The target was a YqcC family protein from a Chitinophagaceae bacterium.

Target sequence: MTSPSLIAEKINDVRKEMRSTGLWKNETPAWVKEFEKRTISNLDDFSGWLQFVYLPNRIQEAESGHQVIEKIYIVPQAVKFFGSDLKKGKLLRLLVELDSLS

Starting nanobody sequence: QVQLVETGGGLVQAGGSLRLSCAASGNTGSIYAYGWFRQAPGKQRELVAAINIDGSTKYADSVKGRFTISRDNTKGSVYLQMNSLKPEDTAVYYCAAKAYTSSGKYKTYWGRGTQVTVSS

Computed backbone of the complex, before any changes:
């Protein structure tokens, strides 16, 4: 099993790279905040999904030891959204590395 | 698929306290927020409290200062501590979870509910 500190370090590297490439949102989107109403979500907001859903859950799993039943694999979507953008190459590599950690 | 199971409901006298628990199981890695709702007979279901995965919280005005939502990251459980209970707090209380999947789907999951009855 991968060390929790190694996973947390990789997540921190991903967060830093998201900031440096302009993908990090400084304010919480409405779809995160609007609990009572169904909101038509932007189905192509992969960076928002990483920031507000995937990365927080991944680090909580690592730090708590709580196991989820189904692992989320992110490489196919990461390639879809970042694979043809040379400025996102480091981010894509970090996401591939994160997907490889158990 | 996510299952939510509420526990901790019951009968309590006005001024008393209860702690509700919500256990989440299944594919929980897409959940980004939890909430407690309640529905009294003949009324619409209303949000009581919500907690985002980053720890931020929101409360209905009618329960501010009396109810506290919290999450135990170790167990993945969500709680609602209800103090200074009033007869108007009588309702079925539901745990809910919001998920946004990597395929772009937005989903809300609901528990079966637990009855809270506050007697005068």
């Amino acid at each position: 099993m991968t060390s929790p500190s190694l996973i947390a370090e990789k997540i921190n590297d991903v967060r830093k790279e998201m900031r440096s490439t302009g993908l990090w949102k400084n304010e919480t989107p409405a779809w995160v905040k609007e609990f009572e109403k169904r909101t038509i979500s932007n189905l192509d907001d992969f960076s928002g999904w990483l920031q507000f859903v995937y990365l927080p859950n991944r680090i909580q799993e690592a730090e708590s030891g709580h196991q989820v039943i189904e692992k989320i694999y992110i490489v196919p979507q990461a390639v879809k959204f970042f694979g043809s953008d040379l400025k996102k190459g480091k981010l894509l590599r970090l996401l591939v590395e994160l997907d490889s950690l158990s | 698929q996510v299952q939510l199971v509420e526990t901790g409901g019951g009968l309590v006298q006005a001024g008393g306290s209860l702690r509700l628990s919500c256990a989440a199981s299944g594919n929980t890695g897409s959940i980004y927020a939890y909430g407690w709702f309640r529905q009294a007979p003949g009324k619409q279901r209303e949000l009581v409290a919500a907690i985002n995965i980053d720890g931020s919280t929101k409360y209905a005005d009618s329960v501010k200062g009396r109810f506290t939502i919290s999450r135990d990251n170790t167990k993945g459980s969500v709680y609602l501590q209800m103090n200074s209970l009033k007869p108007e707090d009588t309702a079925v209380y539901y745990c809910a979870a919001k998920a946004y999947t990597s395929s772009g789907k937005y989903k809300t999951y609901w528990g079966r509910g637990t009855q809270v009855t506050v007697s005068s």

All structures and binding outcomes described here were predicted by a computer model, and none was measured in the laboratory.

The first mutant introduced K98L into CDR3 of the starting nanobody, which served as the template. Lys98 had rested against target Phe35 and hydrogen-bonded to its backbone. Predicted affinity fell sharply, and the mutation was dropped. The model could not place the mutant with confidence, so any reason is an inference: a branched leucine may have fitted beside the target's ring less easily than the slender, flexible lysine.

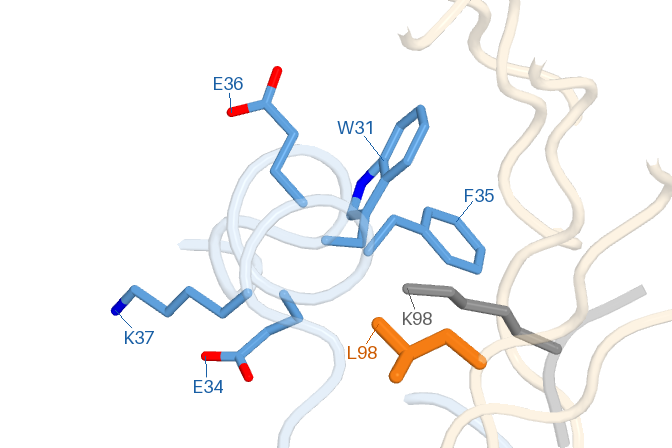
K98L near target Trp31, Phe35 and Lys37, with the old side chain in gray, the new one in orange and target residues in blue. Dashes in these pictures mark polar contacts in a single prediction; the text follows the consensus of the predictions, so the two can differ.

G29F put an aromatic ring on CDR1, where the backbone of Gly29 had hydrogen-bonded to target Asn57. Predicted binding was greatly reduced, and the template kept its glycine. No reliable complex emerged. Glycine takes little space and allows unusual backbone angles, and either property may have helped the loop approach the target.

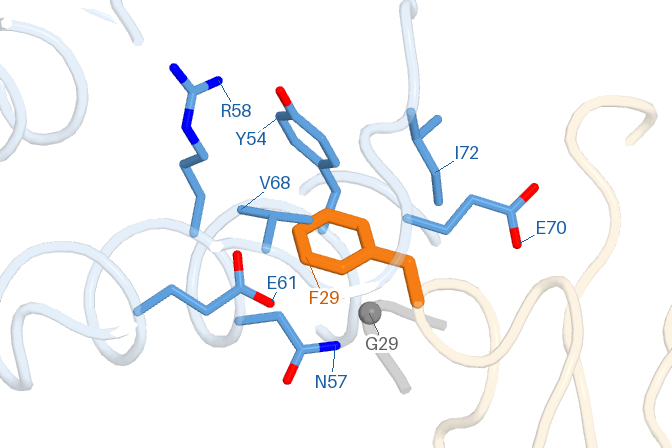
G29F with target Asn57, Glu61, Glu70 and Ile72.

In CDR3, Y100E replaced a tyrosine that lay against target Trp31, Trp49 and Val53 and made a backbone hydrogen bond to Trp49. The mutation was predicted to impair binding severely and was discarded. Although the mutant's position was uncertain, a likely cause was the cost of drawing a charged carboxylate out of water and onto a hydrophobic patch.

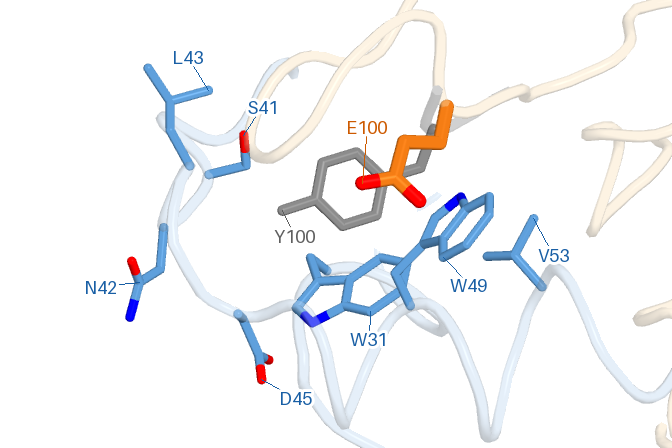
Y100E overlaid on the template's pose, with target Trp31, Trp49 and Val53.

Y106H altered a CDR3 tyrosine that only grazed target Phe35, Lys37 and Thr39. The result was a large predicted loss, so Tyr106 stayed. The model found no convincing arrangement for the pair, and the tyrosine's light contacts did not explain so large an effect.

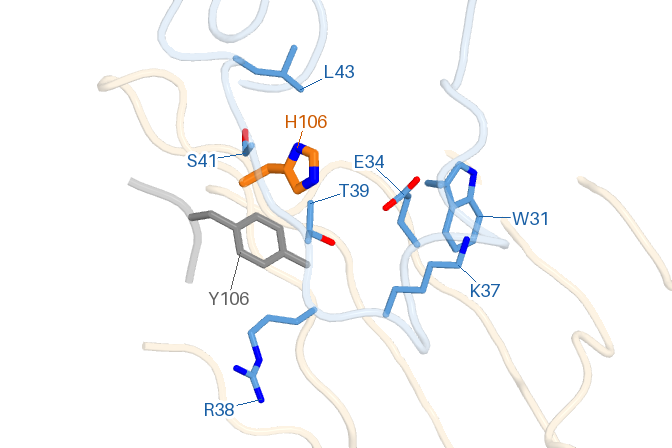
Y106H beside target Glu34, Lys37 and Thr39.

G35F added a ring at binder Gly35, a CDR1 residue in marginal contact with the target's Phe35. This mutant was expected to be a weaker binder and was set aside. Its contacts could not be assigned reliably, but there may have been too little room for a second ring beside the target's own.

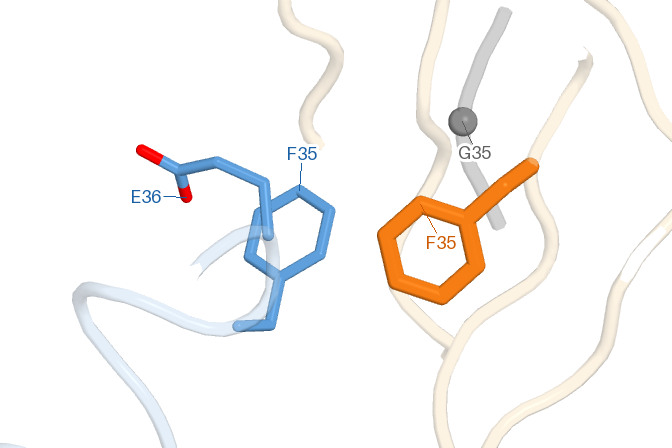
Binder mutation G35F next to target Phe35 and Glu36.

With G29L, the CDR1 glycine whose backbone bonded to target Asn57 received an aliphatic side chain. Predicted affinity dropped steeply, leaving the template as it was. The binding mode was unresolved. Since leucine fared like phenylalanine, the difficulty probably came from added bulk or lost backbone freedom, and was not peculiar to an aromatic ring.

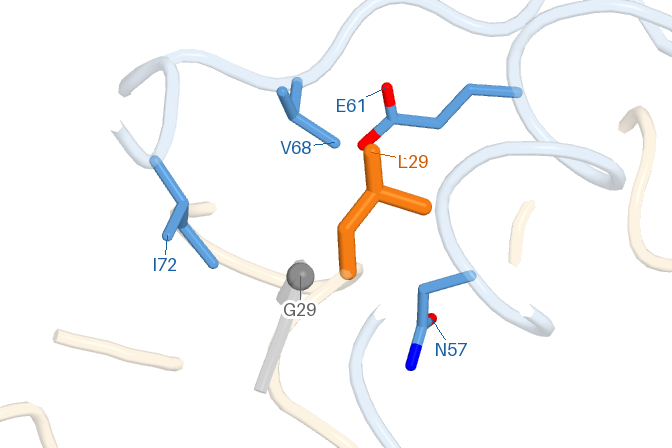
G29L superimposed on the template's pose, with target Asn57, Glu61 and Ile72.

I53K/S102N changed two loops together. In CDR2, Ile53 had touched target Pro56, Asn57 and Gln60, with a backbone hydrogen bond to Gln60. In CDR3, Ser102 had sat against target Trp49 and bonded through its backbone to target Gln77. Predicted binding was much reduced, and neither mutation was kept. No dependable structure was obtained. Lysine may have lacked isoleucine's compact nonpolar shape, or asparagine may have crowded the tryptophan, but the effects could not be separated.

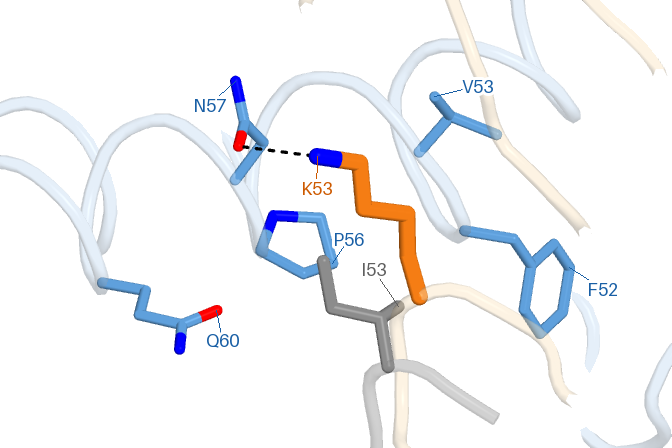
I53K among target Pro56, Asn57 and Gln60.

T28S removed a methyl group from a CDR1 threonine that lightly brushed target Asn57. Predicted affinity fell, and Thr28 was retained. The serine made no lasting contact with the target. Elsewhere, binder Asn27 stopped packing against target Glu70, and the backbone hydrogen bonds from binder Gly29 to target Asn57 and from binder Ile53 to target Gln60 disappeared. Binder Asn52 and Tyr106 gained contacts with target Val32 and Ile40, respectively, apparently without making up the difference. Threonine's branched side chain may have helped hold CDR1 in shape.

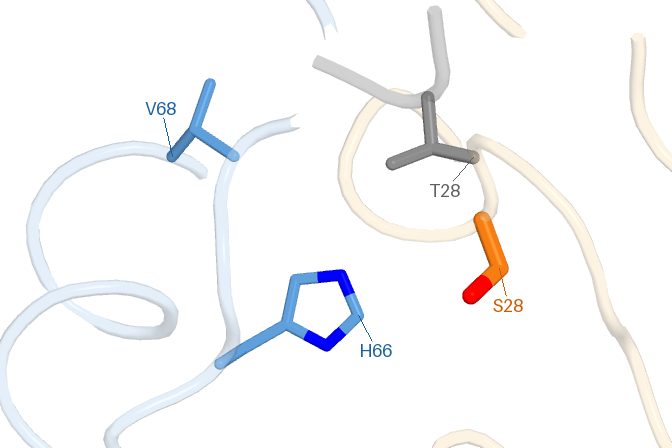
T28S with target His66 and Val68.

K98F/Y100F placed two phenylalanines in CDR3, replacing the lysine on target Phe35 and the tyrosine on target Trp31, Trp49 and Val53. The pair brought a large predicted loss and was not carried forward. The model did not settle on a complex. Position 100 lost only a hydroxyl, while position 98 again received a bulky hydrophobic group. Crowding at 98 was therefore plausible, although this mutant could not establish it.

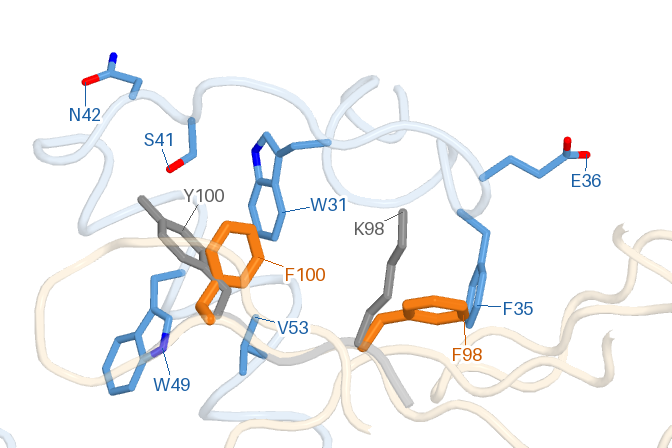
K98F/Y100F laid over the template's pose, with target Trp31, Phe35, Trp49 and Val53.

G29D/G35V substituted two CDR1 glycines, the first bonded to target Asn57 and the second just reaching target Phe35. The mutant was expected to be a far weaker binder, and both glycines remained. Its placement was unreliable. The result agreed with the earlier losses at each position, suggesting limited space or a need for glycine's flexibility at one or both.

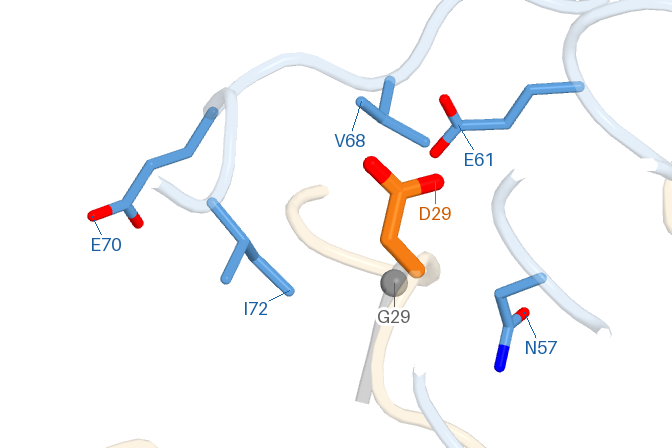
G29D overlaid on the template's pose, near target Asn57, Glu61 and Glu70.

G29F/S102A paired a ring at the glycine bonded to target Asn57 with removal of the hydroxyl from Ser102, which contacted target Trp49 and Gln77. Predicted affinity fell a long way, and the template stood. There was no trustworthy interface to inspect. Because G29F had caused a large predicted loss alone, this mutant revealed little about alanine at 102, except that it offered no rescue.

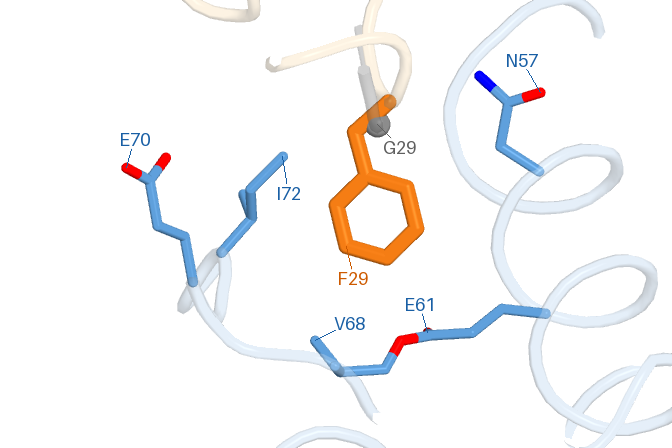
G29F beside target Asn57, Val68 and Glu70.

N52K lengthened a CDR2 residue that had made only glancing contact with target Val32. It was predicted to impair binding heavily and was rejected. The modelled complex was too uncertain to show why. One possibility was that the new positive charge sat poorly near hydrophobic Val32 and positively charged Lys33 on the target.

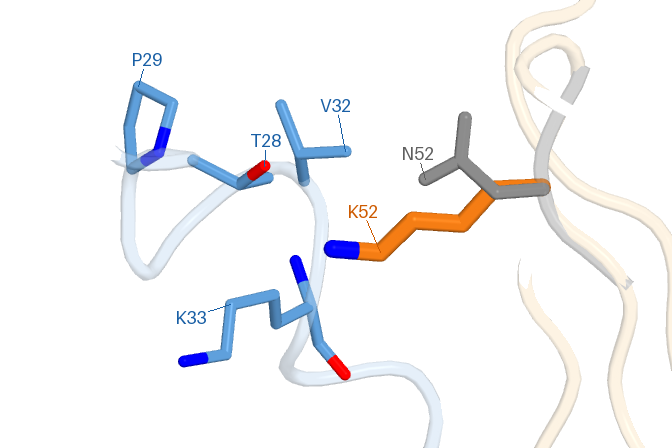
N52K superimposed on the template's pose, with target Pro29, Val32 and Lys33.

I31Q made a CDR1 side chain polar at a position whose backbone hydrogen-bonded to target Asn57. Predicted binding was strongly reduced, so Ile31 was preserved. No clear binding geometry emerged. Glutamine could in principle make the same backbone bond, which suggested that isoleucine's side chain mattered indirectly, perhaps by supporting the loop.

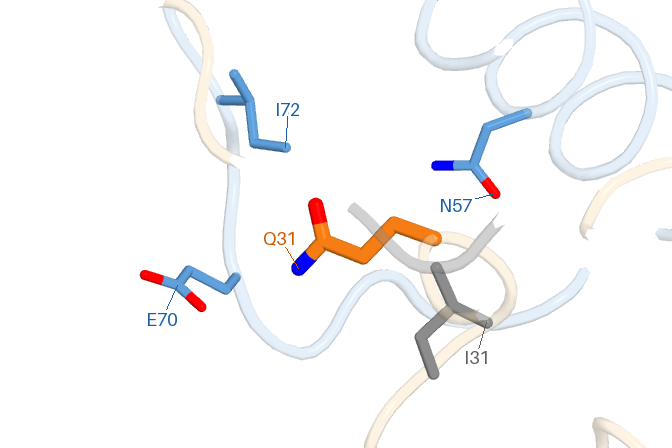
I31Q with target Asn57, Glu70 and Ile72.

T101F introduced a ring into CDR3, where Thr101 had skimmed target Trp49. Predicted affinity rose, and this mutant became the template. Phe101 also touched the tryptophan only lightly, so the contacts did not account for the gain. The ring might have favored a useful loop shape between binder Tyr100 and Ser102, both of which engaged that tryptophan.

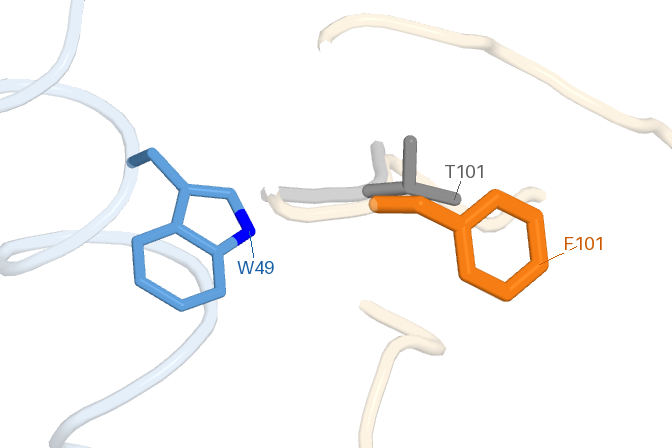
T101F next to target Trp49.

Y34D/S102N was built on the template carrying Phe101. Tyr34 in CDR1 had been in faint contact with target Phe35, while Ser102 had met target Trp49 and Gln77. A large predicted loss followed, and both mutations were discarded. The model gave no credible placement. Aspartate may have removed structural support provided by the tyrosine ring. S102N had now appeared in two poorly faring mutants, but never alone, so its share remained unknown.

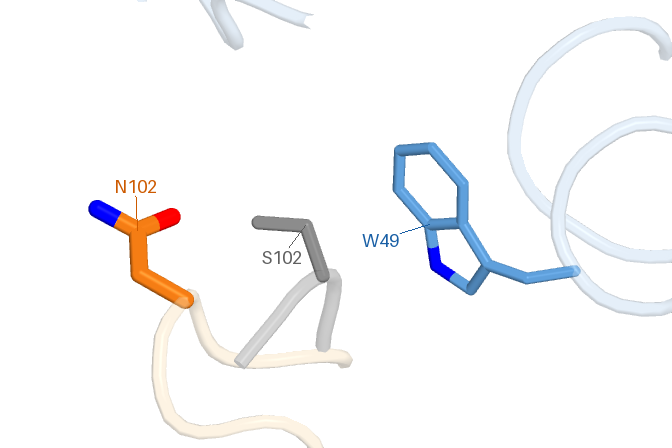
S102N laid over the template's pose, beside target Trp49.

A33L/G35L enlarged two small CDR1 residues near target Phe35, which binder Ala33 had packed against and binder Gly35 had scarcely reached. Predicted binding was reduced, and the T101F template was kept. Both leucines contacted the target's ring, as did binder Lys58, but binder Phe37 and Ala96 lost their hold on it. The added bulk seemed to have partly filled the hollow that received the ring, displacing existing contacts as it made new ones.

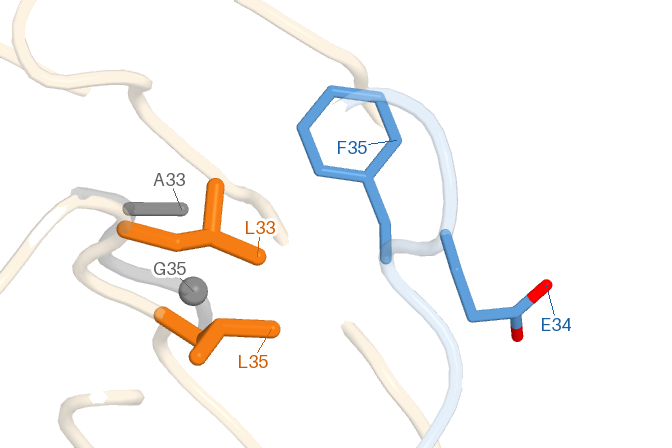
A33L/G35L with target Glu34 and Phe35.

K98G/Y100L shortened two CDR3 side chains. In the template, Lys98 lay on target Phe35 and hydrogen-bonded to the backbones of target Phe35 and Lys37. Tyr100 contacted target Trp31, Trp49 and Val53, with hydrogen bonds to Trp49 and the backbone of target Leu43. The pair was predicted to improve binding and was carried forward.

Gly98 hardly touched target Phe35, while Leu100 nestled against target Trp31, Ile40 and Trp49 and kept the backbone bond to Trp49. Binder Arg45 gained a salt bridge to target Glu36, and binder Ser56 a hydrogen bond to target Lys33. Binder Tyr32 moved its hydrogen bond from the backbone of target Trp31 to that of Glu34 and left target Val53, while binder Ile53 stopped packing against target Gln60. The smaller side chains may have let the nanobody settle differently, though neither mutation could be credited alone.

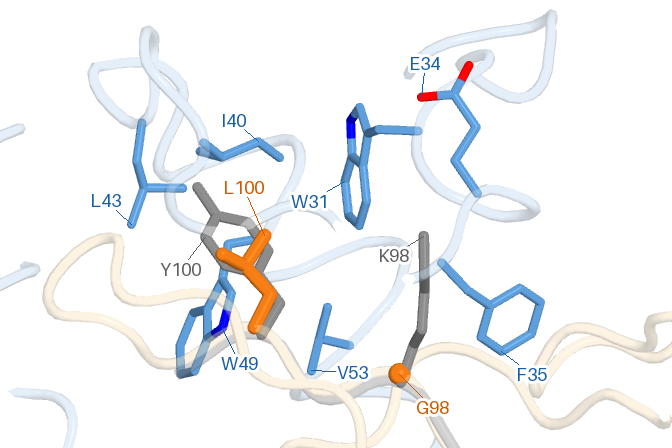
K98G/Y100L among target Trp31, Phe35, Ile40 and Trp49.

The best design overall was K98G/Y100L/T101F. It was expected to be a much stronger binder than the starting nanobody, and its interface was modelled with confidence.

Final nanobody sequence: QVQLVETGGGLVQAGGSLRLSCAASGNTGSIYAYGWFRQAPGKQRELVAAINIDGSTKYADSVKGRFTISRDNTKGSVYLQMNSLKPEDTAVYYCAAGALFSSGKYKTYWGRGTQVTVSS

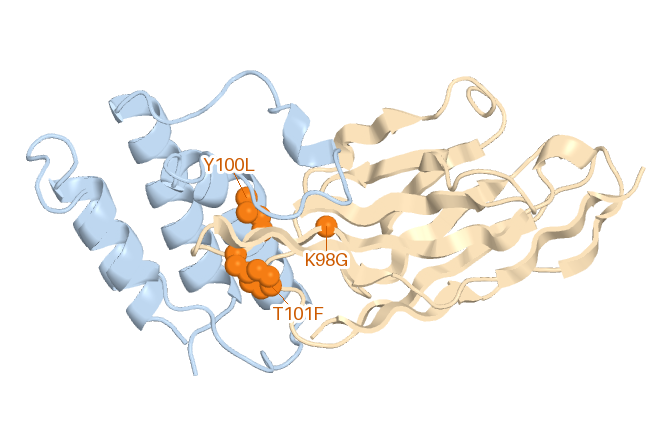
The whole final complex, with the target in pale blue, the binder in pale orange and side chains that differ from the start as orange spheres.

The predictions favored a binder that surrounded target Phe35 with nonpolar surface while leaving it room. In the final design, binder Ala33, Phe37, Leu47, Ala50, Ala96, Tyr106 and Thr108 provided that surface, with glycines at 35 and 98 nearby. A second hydrophobic patch, formed by target Trp31, Val32, Ile40 and Trp49, was covered by binder Tyr32, Asn52, Leu100 and Ser102. Leucine at 100 was favored in combination with glycine at 98, and phenylalanine at 101 was the only mutation to give a predicted gain by itself.

Polar contacts complemented these patches. The backbones of binder Gly29 and Ile31 bonded to target Asn57, and those of binder Leu100 and Ser102 to target Trp49 and Gln77, respectively. Binder Ile53 and Arg71 held target Gln60, while binder Asn27, Arg45 and Ser56 paired with target Glu70, Glu36 and Lys33, in that order.

The predictions argued for keeping binder Thr28, Gly29, Ile31, Asn52 and Tyr106, even where their initial side-chain contacts looked minor. They argued against adding bulk at binder positions 29 and 35, placing a large hydrophobic residue at 98, or introducing a negative charge at 100 or a lysine at 52.